Mutating a minibinder against a Methanocella DUF2551 protein

The target is a DUF2551 domain-containing protein from Methanocella.

Target sequence: MDFVVNEITKRLYEYLATDVHGIRRVVLQAFVKMKSLTADTLHRMLRERGFCITLKQVTAMLGVIHSKLGILHAHKNSYDSRYEYSLKEKYEGIVRKALASI

Starting binder sequence: MEDEEEREERYRRLFAQLMDIREEYADFVEDDDFDEDAQGDFSEIIDFFADMLENYSPDRRREFERLLDRREERHGERFASFVERLRRLVRLL

The predicted pose of the binder on its target:
């Protein structure tokens, strides 16, 4: 629906506009590249890039991106597995465009 | 009787309110007490509500209300307060 996409796009730009440390854009870039991520994988990627961030903080950030923006699928394969997050196909282009404009 | 343009505007307002609740919950999630299961459950609830606005039926509304009931008891008072706000939005459908 046009109003759903318009509202999510607006909030995506606001989310990136407040990216003081550059971490939000790195996270979204990872989703554009990798199709599916867990908190553990993303945590390792961010630590390798020199961000001082805990796994708990990464998990919270993924929840914010998912719940605030609604651009991710979240899936658990089993009761004890970790959530796997992937970028919704209909927002992939919007995310790429937003990342290119900053 | 509500025409199609009026229904679309009402759903647009409901979706904007849903996104405001998402934002408030996201601020809340940065609290030290949050865990991945509560985060996943809230995200599932929000996704269901958004999909319900796109594909509404009384059956999907009943499914959503059952989902809220099941999740509300798992996570305590802070989570339950957000569920109650979602219940108020459902009443506007």
């Amino acid at each position: 629906m046009d109003f759903v996409v318009n509202e999510i796009t607006k909030r995506l730009y606001e989310y990136l506009a407040t990216d003081v440390h550059g971490i939000r854009r790195v996270v979204l870039q990872a989703f554009v590249k990798m199709k599916s991520l867990t908190a553990d994988t993303l945590h390792r990627m961010l630590r390798e890039r020199g961000f001082c961030i805990t796994l708990k903080q990464v998990t919270a950030m993924l929840g914010v991106i998912h719940s605030k923006l609604g651009i991710l699928h979240a899936h658990k394969n089993s009761y004890d597995s970790r959530y796997e997050y992937s970028l919704k196909e209909k927002y992939e282009g919007i995310v790429r465009k937003a990342l290119a404009s900053i | 009787m509500e025409d199609e343009e009026e229904r679309e505007e009402r759903y647009r307002r409901l979706f904007a309110q849903l996104m405001d609740i998402r934002e408030e919950y996201a601020d809340f999630v940065e609290d030290d007490d949050f865990d991945e299961d509560a985060q996943g459950d809230f995200s599932e609830i929000i996704d269901f509500f958004a999909d319900m606005l796109e594909n509404y039926s009384p059956d999907r509304r009943r499914e959503f209300e059952r989902l809220l009931d099941r999740r509300e008891e798992r996570h305590g008072e802070r989570f339950a307060s957000f569920v109650e706000r979602l219940r108020r939005l459902v009443r506007l459908l």

Every structure and effect described here is a computed prediction, and none has been confirmed by experiment.

Under G40L+S43L, predicted affinity for the target goes down. Both mutations put leucine in place of a small residue on the binder's second helix. The model cannot place the binder reliably before or after the change, so no contacts are available to explain the drop. The starting sequence remains the baseline, the design that a new variant has to beat.

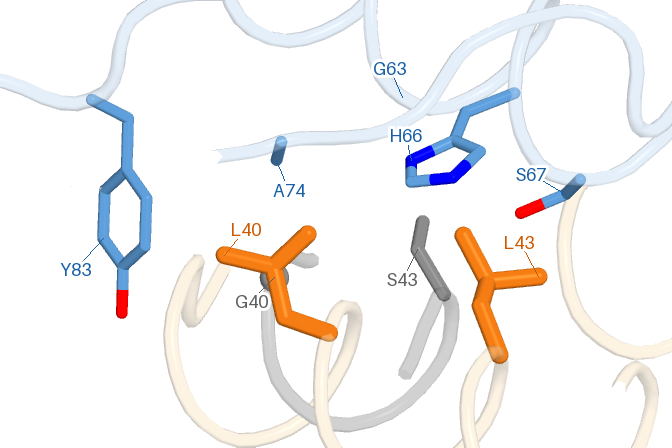
G40L+S43L is shown with target Gly63, His66, Ser67 and Tyr83, with old side chains in gray, new ones in orange and target residues in blue. Dashes in these pictures mark polar contacts in a single prediction; a bond that most other predictions lack is treated as absent in the text.

A16L+V29I is predicted to improve binding. The binder now settles into a defined position, with both new side chains on its first helix meeting the target. Leu16 rests against target Phe3 and Glu7, while Ile29 covers target Ala60, Gly63 and Val64. Larger hydrophobic side chains plausibly bury more surface at these separate patches, although their individual shares are unknown. This variant becomes the baseline.

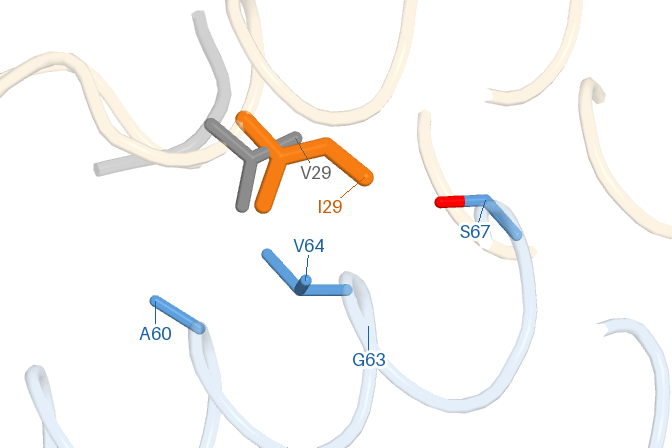
V29I is shown with target Ala60, Gly63, Val64 and Ser67.

The binder with A26Q is expected to bind the target far less avidly than the baseline. Ala26, on the first helix, sits against target Val64 and Lys68, and with glutamine there the model loses any dependable placement. A methyl group fits where two helices come close, whereas a longer, polar side chain probably crowds them. Alanine stays.

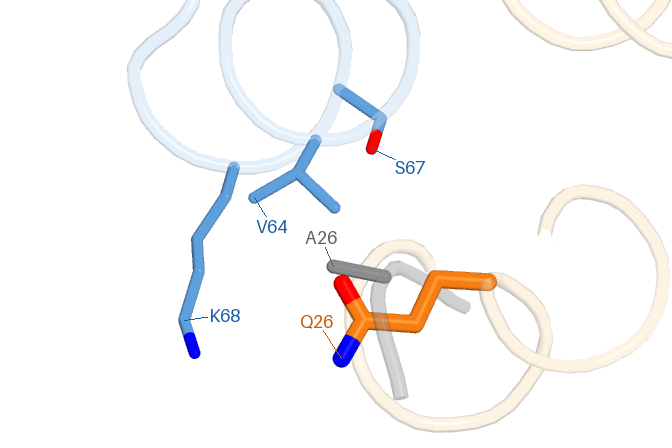
A26Q is shown with target Val64, Ser67 and Lys68.

With Y11F+D47E+E54P, the binder is a weaker predicted hit than the baseline. Beforehand, binder Tyr11 contacts target Val4, Asp47 on the second helix forms a salt bridge with target Lys88, and Glu54 in a loop grazes target Lys90. Afterward the binding position is uncertain, so the loss cannot be traced to any one mutation, and the set is dropped.

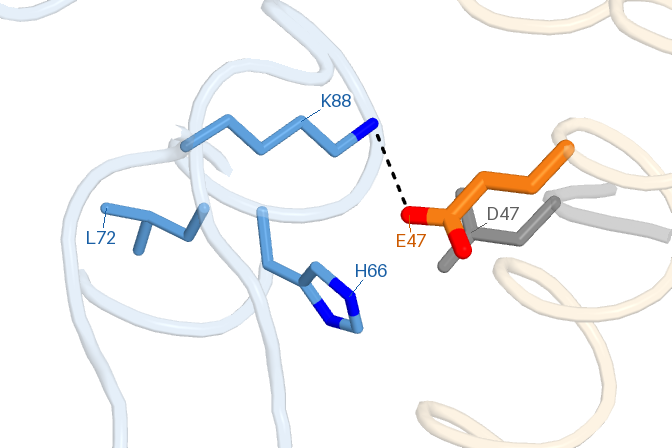
D47E is shown with target His66, Leu72 and Lys88.

Under R78Q, modelled affinity goes up. Position 78 lies on the binder's fourth helix, and neither arginine nor glutamine keeps a lasting contact with the target, so the contacts do not explain the gain. Removing a positive charge might suit a target surface bearing several lysines and arginines, but that is conjecture. Gln78 joins the baseline.

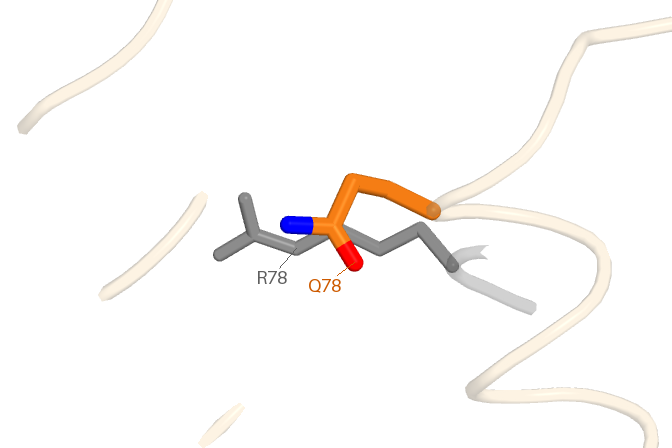
R78Q is shown with no target residue near enough to draw.

Y25F+Q39M+S43L is predicted to strengthen binding. On the binder's second helix, Met39 keeps glutamine's contact with target Thr59 and Gly63 but gives up a hydrogen bond to the Thr59 backbone. Leu43 trades serine's hydrogen bond to target His66 for broader contact across Gly63, His66 and Ser67. On the first helix, Phe25 only brushes target Ser67, where tyrosine rested more fully. Binder Glu36 also gains a hydrogen bond to target Tyr85.

A likely reading is that this stretch of target helix, where Gly63 leaves room, rewards hydrophobic cover more than those polar bonds. No mutation can be credited alone, and S43L earlier fared poorly alongside G40L. All three are carried forward.

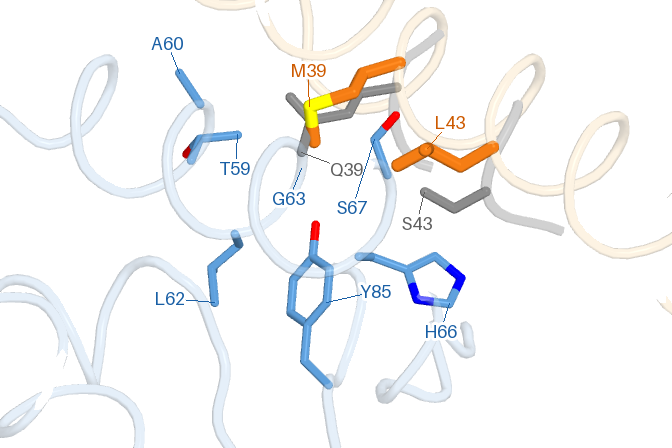
Q39M+S43L is shown with target Thr59, Gly63, His66 and Ser67.

The binder with R22L+A26L+E36Y should, by prediction, bind far less avidly than the baseline. Binder Arg22, on the first helix, hydrogen-bonds to the backbone of target His66 and Ser67. Ala26 fits against target Val64 and Lys68, and Glu36 lies along target Thr59, Tyr83 and Tyr85, hydrogen-bonding to the last. The variant has no reliable placement. Lost polar bonds and added bulk at position 26 are both plausible causes, and none of these mutations is kept.

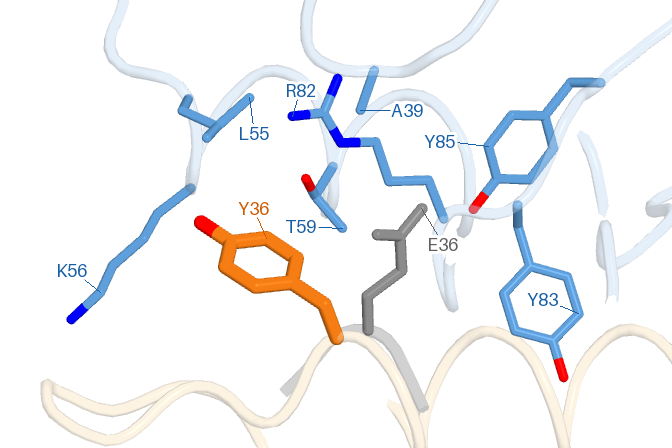
E36Y is shown with target Thr59, Tyr83 and Tyr85.

R22Y+D41H gives a much weaker predicted hit than the baseline. Tyr22 still leans on target Ser67 but loses arginine's hydrogen bonds to the target backbone. On the second helix, His41 makes a backbone hydrogen bond to target Tyr83, which aspartate hardly reached. Binder Phe15 and Phe34 gain contacts, while Asp47 loses its hydrogen bond to target His66. The gains appear unable to make up for the lost bonds, and the baseline is unchanged.

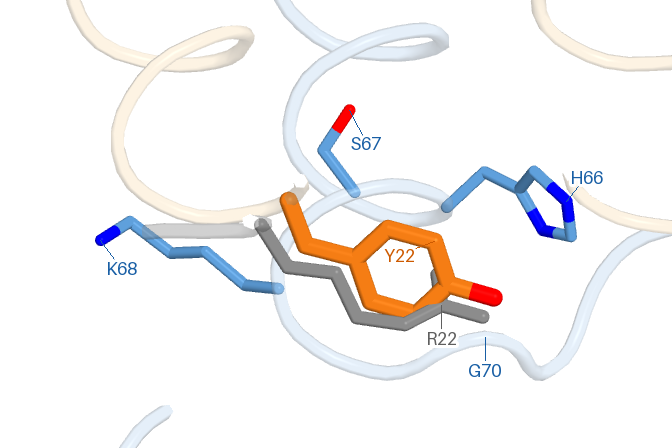
R22Y is shown with target His66, Ser67, Lys68 and Gly70.

Under M19K+R22Q+E23N, computed affinity falls sharply. All three positions are on the binder's first helix. Met19 lies against target Arg11, and lysine keeps that contact but brings like charges together. Gln22 touches target Ser67 without arginine's hydrogen bonds. Neutral Asn23 gives up glutamate's salt bridges to target Arg11 and Lys68. Each change could plausibly hurt, since this positive region of the target should favor a neutral or acidic partner at positions 19 and 23. The variant is set aside.

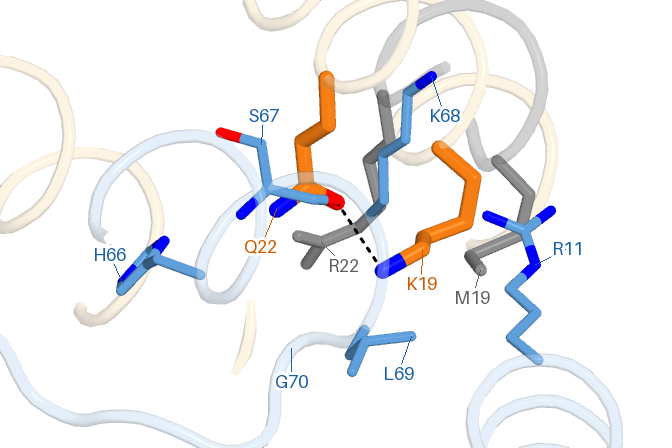
M19K+R22Q is shown with target Arg11, His66, Ser67 and Lys68.

D47E on its own is predicted to improve binding. Binder Asp47 hydrogen-bonds to target His66. Glutamate keeps that bond, adds hydrogen bonds to target His73 and the Ala74 backbone, and lies against both histidines. The extra methylene presumably gives the same charge a better reach, enough to outweigh binder Glu36 losing its contacts with target Tyr83 and Tyr85. Glu47 enters the baseline.

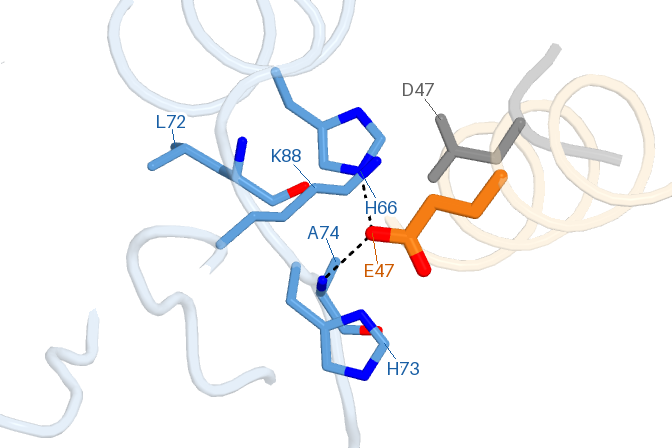
D47E is shown with target His66, His73, Ala74 and Lys88.

The binder with Y11F+R12E+E54P is expected to bind more avidly than the baseline. Phe11 keeps tyrosine's contact with target Val4 and adds Met1, a hydrophobic patch that should suit a ring without a hydroxyl. Glu12 lies against target Phe3 as arginine did, and Pro54 gives up the loop's faint contacts with target Met1 and Lys90. Nearby, binder Phe15 picks up target Ile8, while Glu23 loses its salt bridge to target Arg11.

All three mutations are kept. Y11F, E54P and D47E together lowered predicted binding earlier, yet all now sit in the baseline, which shows that a result depends on the surrounding sequence.

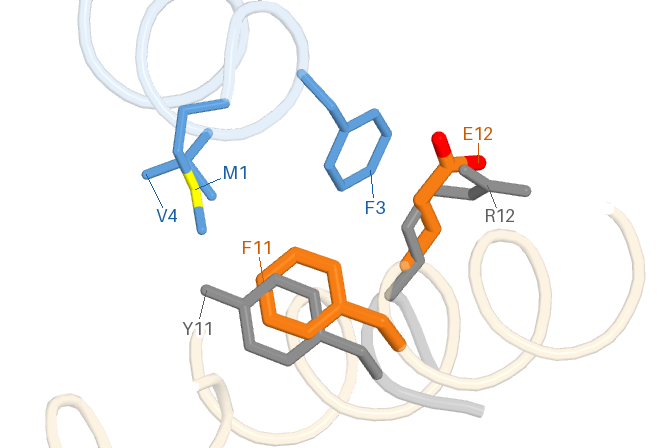
Y11F+R12E is shown with target Met1, Phe3 and Val4.

With E36V+M39Q+E47G, the binder is predicted to be a far weaker hit than the baseline. Along the second helix, Glu36 again hydrogen-bonds to target Tyr85 in the baseline, Met39 covers target Thr59 and Gly63, and Glu47 now rests on target His66 and pairs with Lys88. The variant can no longer be placed with confidence. It removes both carboxylates and some hydrophobic cover, and glycine may also loosen the helix. The baseline stands.

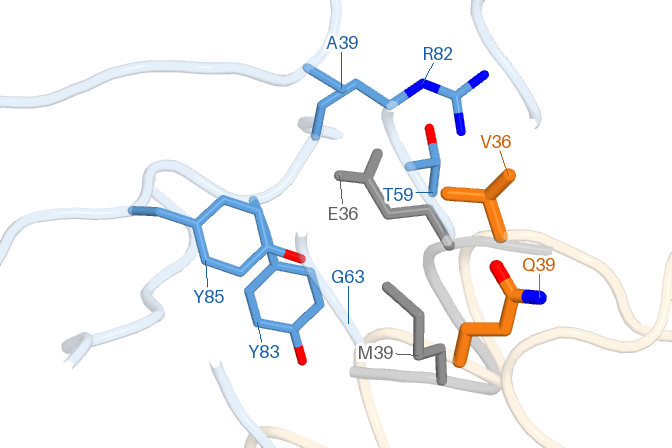
E36V+M39Q is shown with target Thr59, Gly63, Tyr83 and Tyr85.

Under E47D, predicted affinity goes down. Binder Asp47 contacts and hydrogen-bonds to target His66 but lacks glutamate's salt bridge to target Lys88. Aspartate did reach Lys88 in an earlier baseline, so the exact partners vary. Still, the isolated swap favors glutamate in both directions, suggesting that the longer side chain fits better. Glu47 is retained.

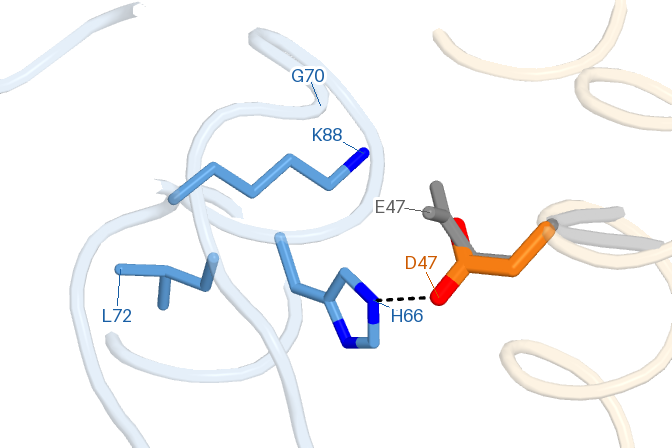
E47D is shown with target His66, Gly70, Leu72 and Lys88.

L18S is predicted to impair binding. Neither leucine nor serine at this first-helix position holds a contact with the target. Binder Phe15 loses target Ile8, although Glu23 regains its salt bridge to target Arg11. The effect seems indirect: leucine may support the binder's own fold, which small, polar serine would do less well. Leu18 stays.

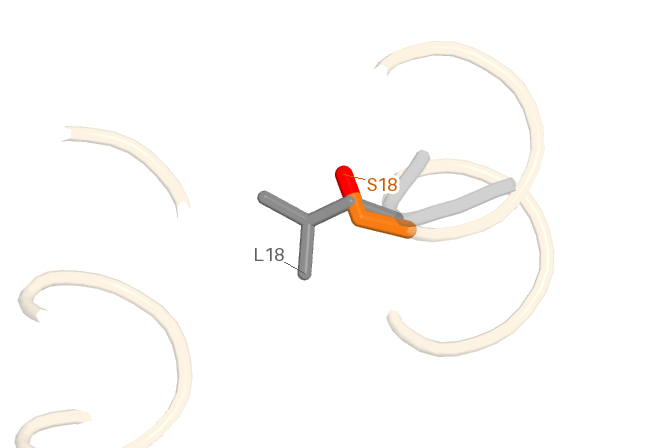
L18S is shown with no target residue near enough to draw.

The binder with I21V is expected to bind about as avidly as the baseline. Position 21 is also on the first helix, and neither side chain engages the target consistently. Valine remains branched and hydrophobic, which may be why the change is tolerated. With no clear gain, Ile21 is kept.

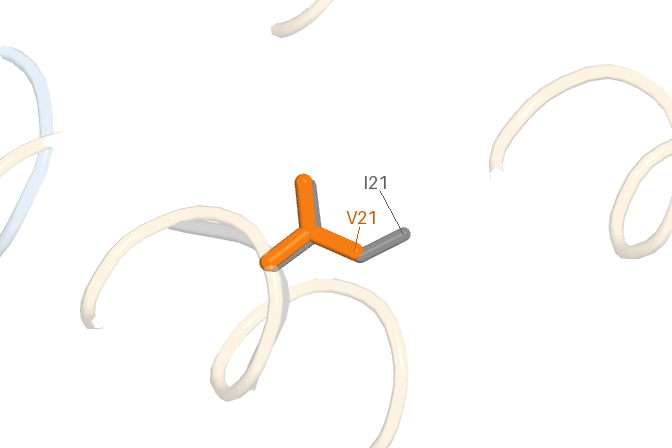
I21V is shown with no target residue near enough to draw.

R22F yields a far weaker predicted hit than the baseline. Phenylalanine still rests on target Ser67, but the hydrogen bonds to the backbone of His66 and Ser67 disappear. Binder Glu23 and Glu47 also lose their salt bridges to target Lys68 and Lys88, and new bonds elsewhere do not compensate. This single mutation isolates position 22, in agreement with the variants carrying leucine, tyrosine or glutamine there. Arginine's long hydrogen-bond donor appears to be worth keeping even close to the positive target Lys88.

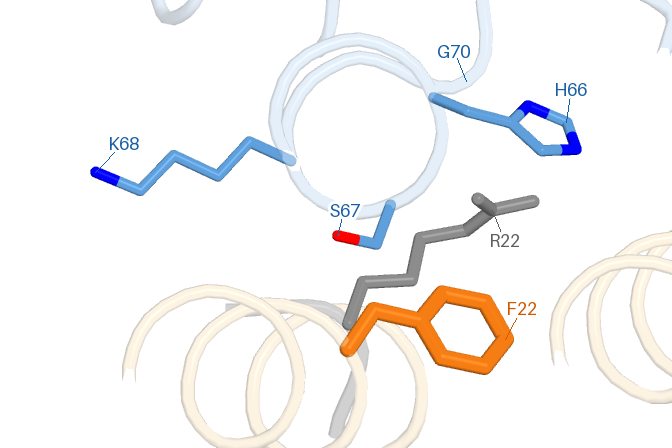
R22F is shown with target His66, Ser67, Lys68 and Gly70.

The best design overall carries Y11F+R12E+A16L+Y25F+V29I+Q39M+S43L+D47E+E54P+R78Q. Its predicted binding is far better than that of the starting sequence, and its interface is modelled with confidence.

Final binder sequence: MEDEEEREERFERLFLQLMDIREEFADFIEDDDFDEDAMGDFLEIIEFFADMLPNYSPDRRREFERLLDRREERHGEQFASFVERLRRLVRLL

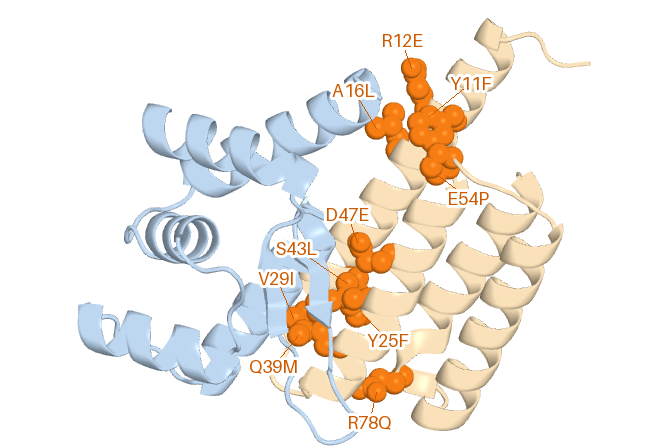
The final complex is shown with the target in pale blue, the binder in pale orange and side chains that differ from the start as orange spheres.

Against this target, the predictions favor hydrophobic cover over two patches. Binder Phe11, Phe15 and Leu16 gather around target Met1, Phe3, Val4 and Ile8, while binder Ile29, Met39 and Leu43 cover the target helix from Thr59 to Ser67. Most of these arrived in groups, so the pattern is better supported than any single choice.

The clearest individual preferences are arginine at binder position 22 for the target backbone at His66 and Ser67, a small alanine at 26 against target Val64 and Lys68, and glutamate at 47 near target His66 and Lys88. With less direct evidence, the predictions also favor Glu23 facing target Lys68 and Glu36 facing target Tyr85. Away from the interface, they prefer leucine at 18 and glutamine at 78. They disfavor replacing Arg22, enlarging Ala26, shortening Glu47 and, more tentatively, placing a positive charge at 19 beside target Arg11.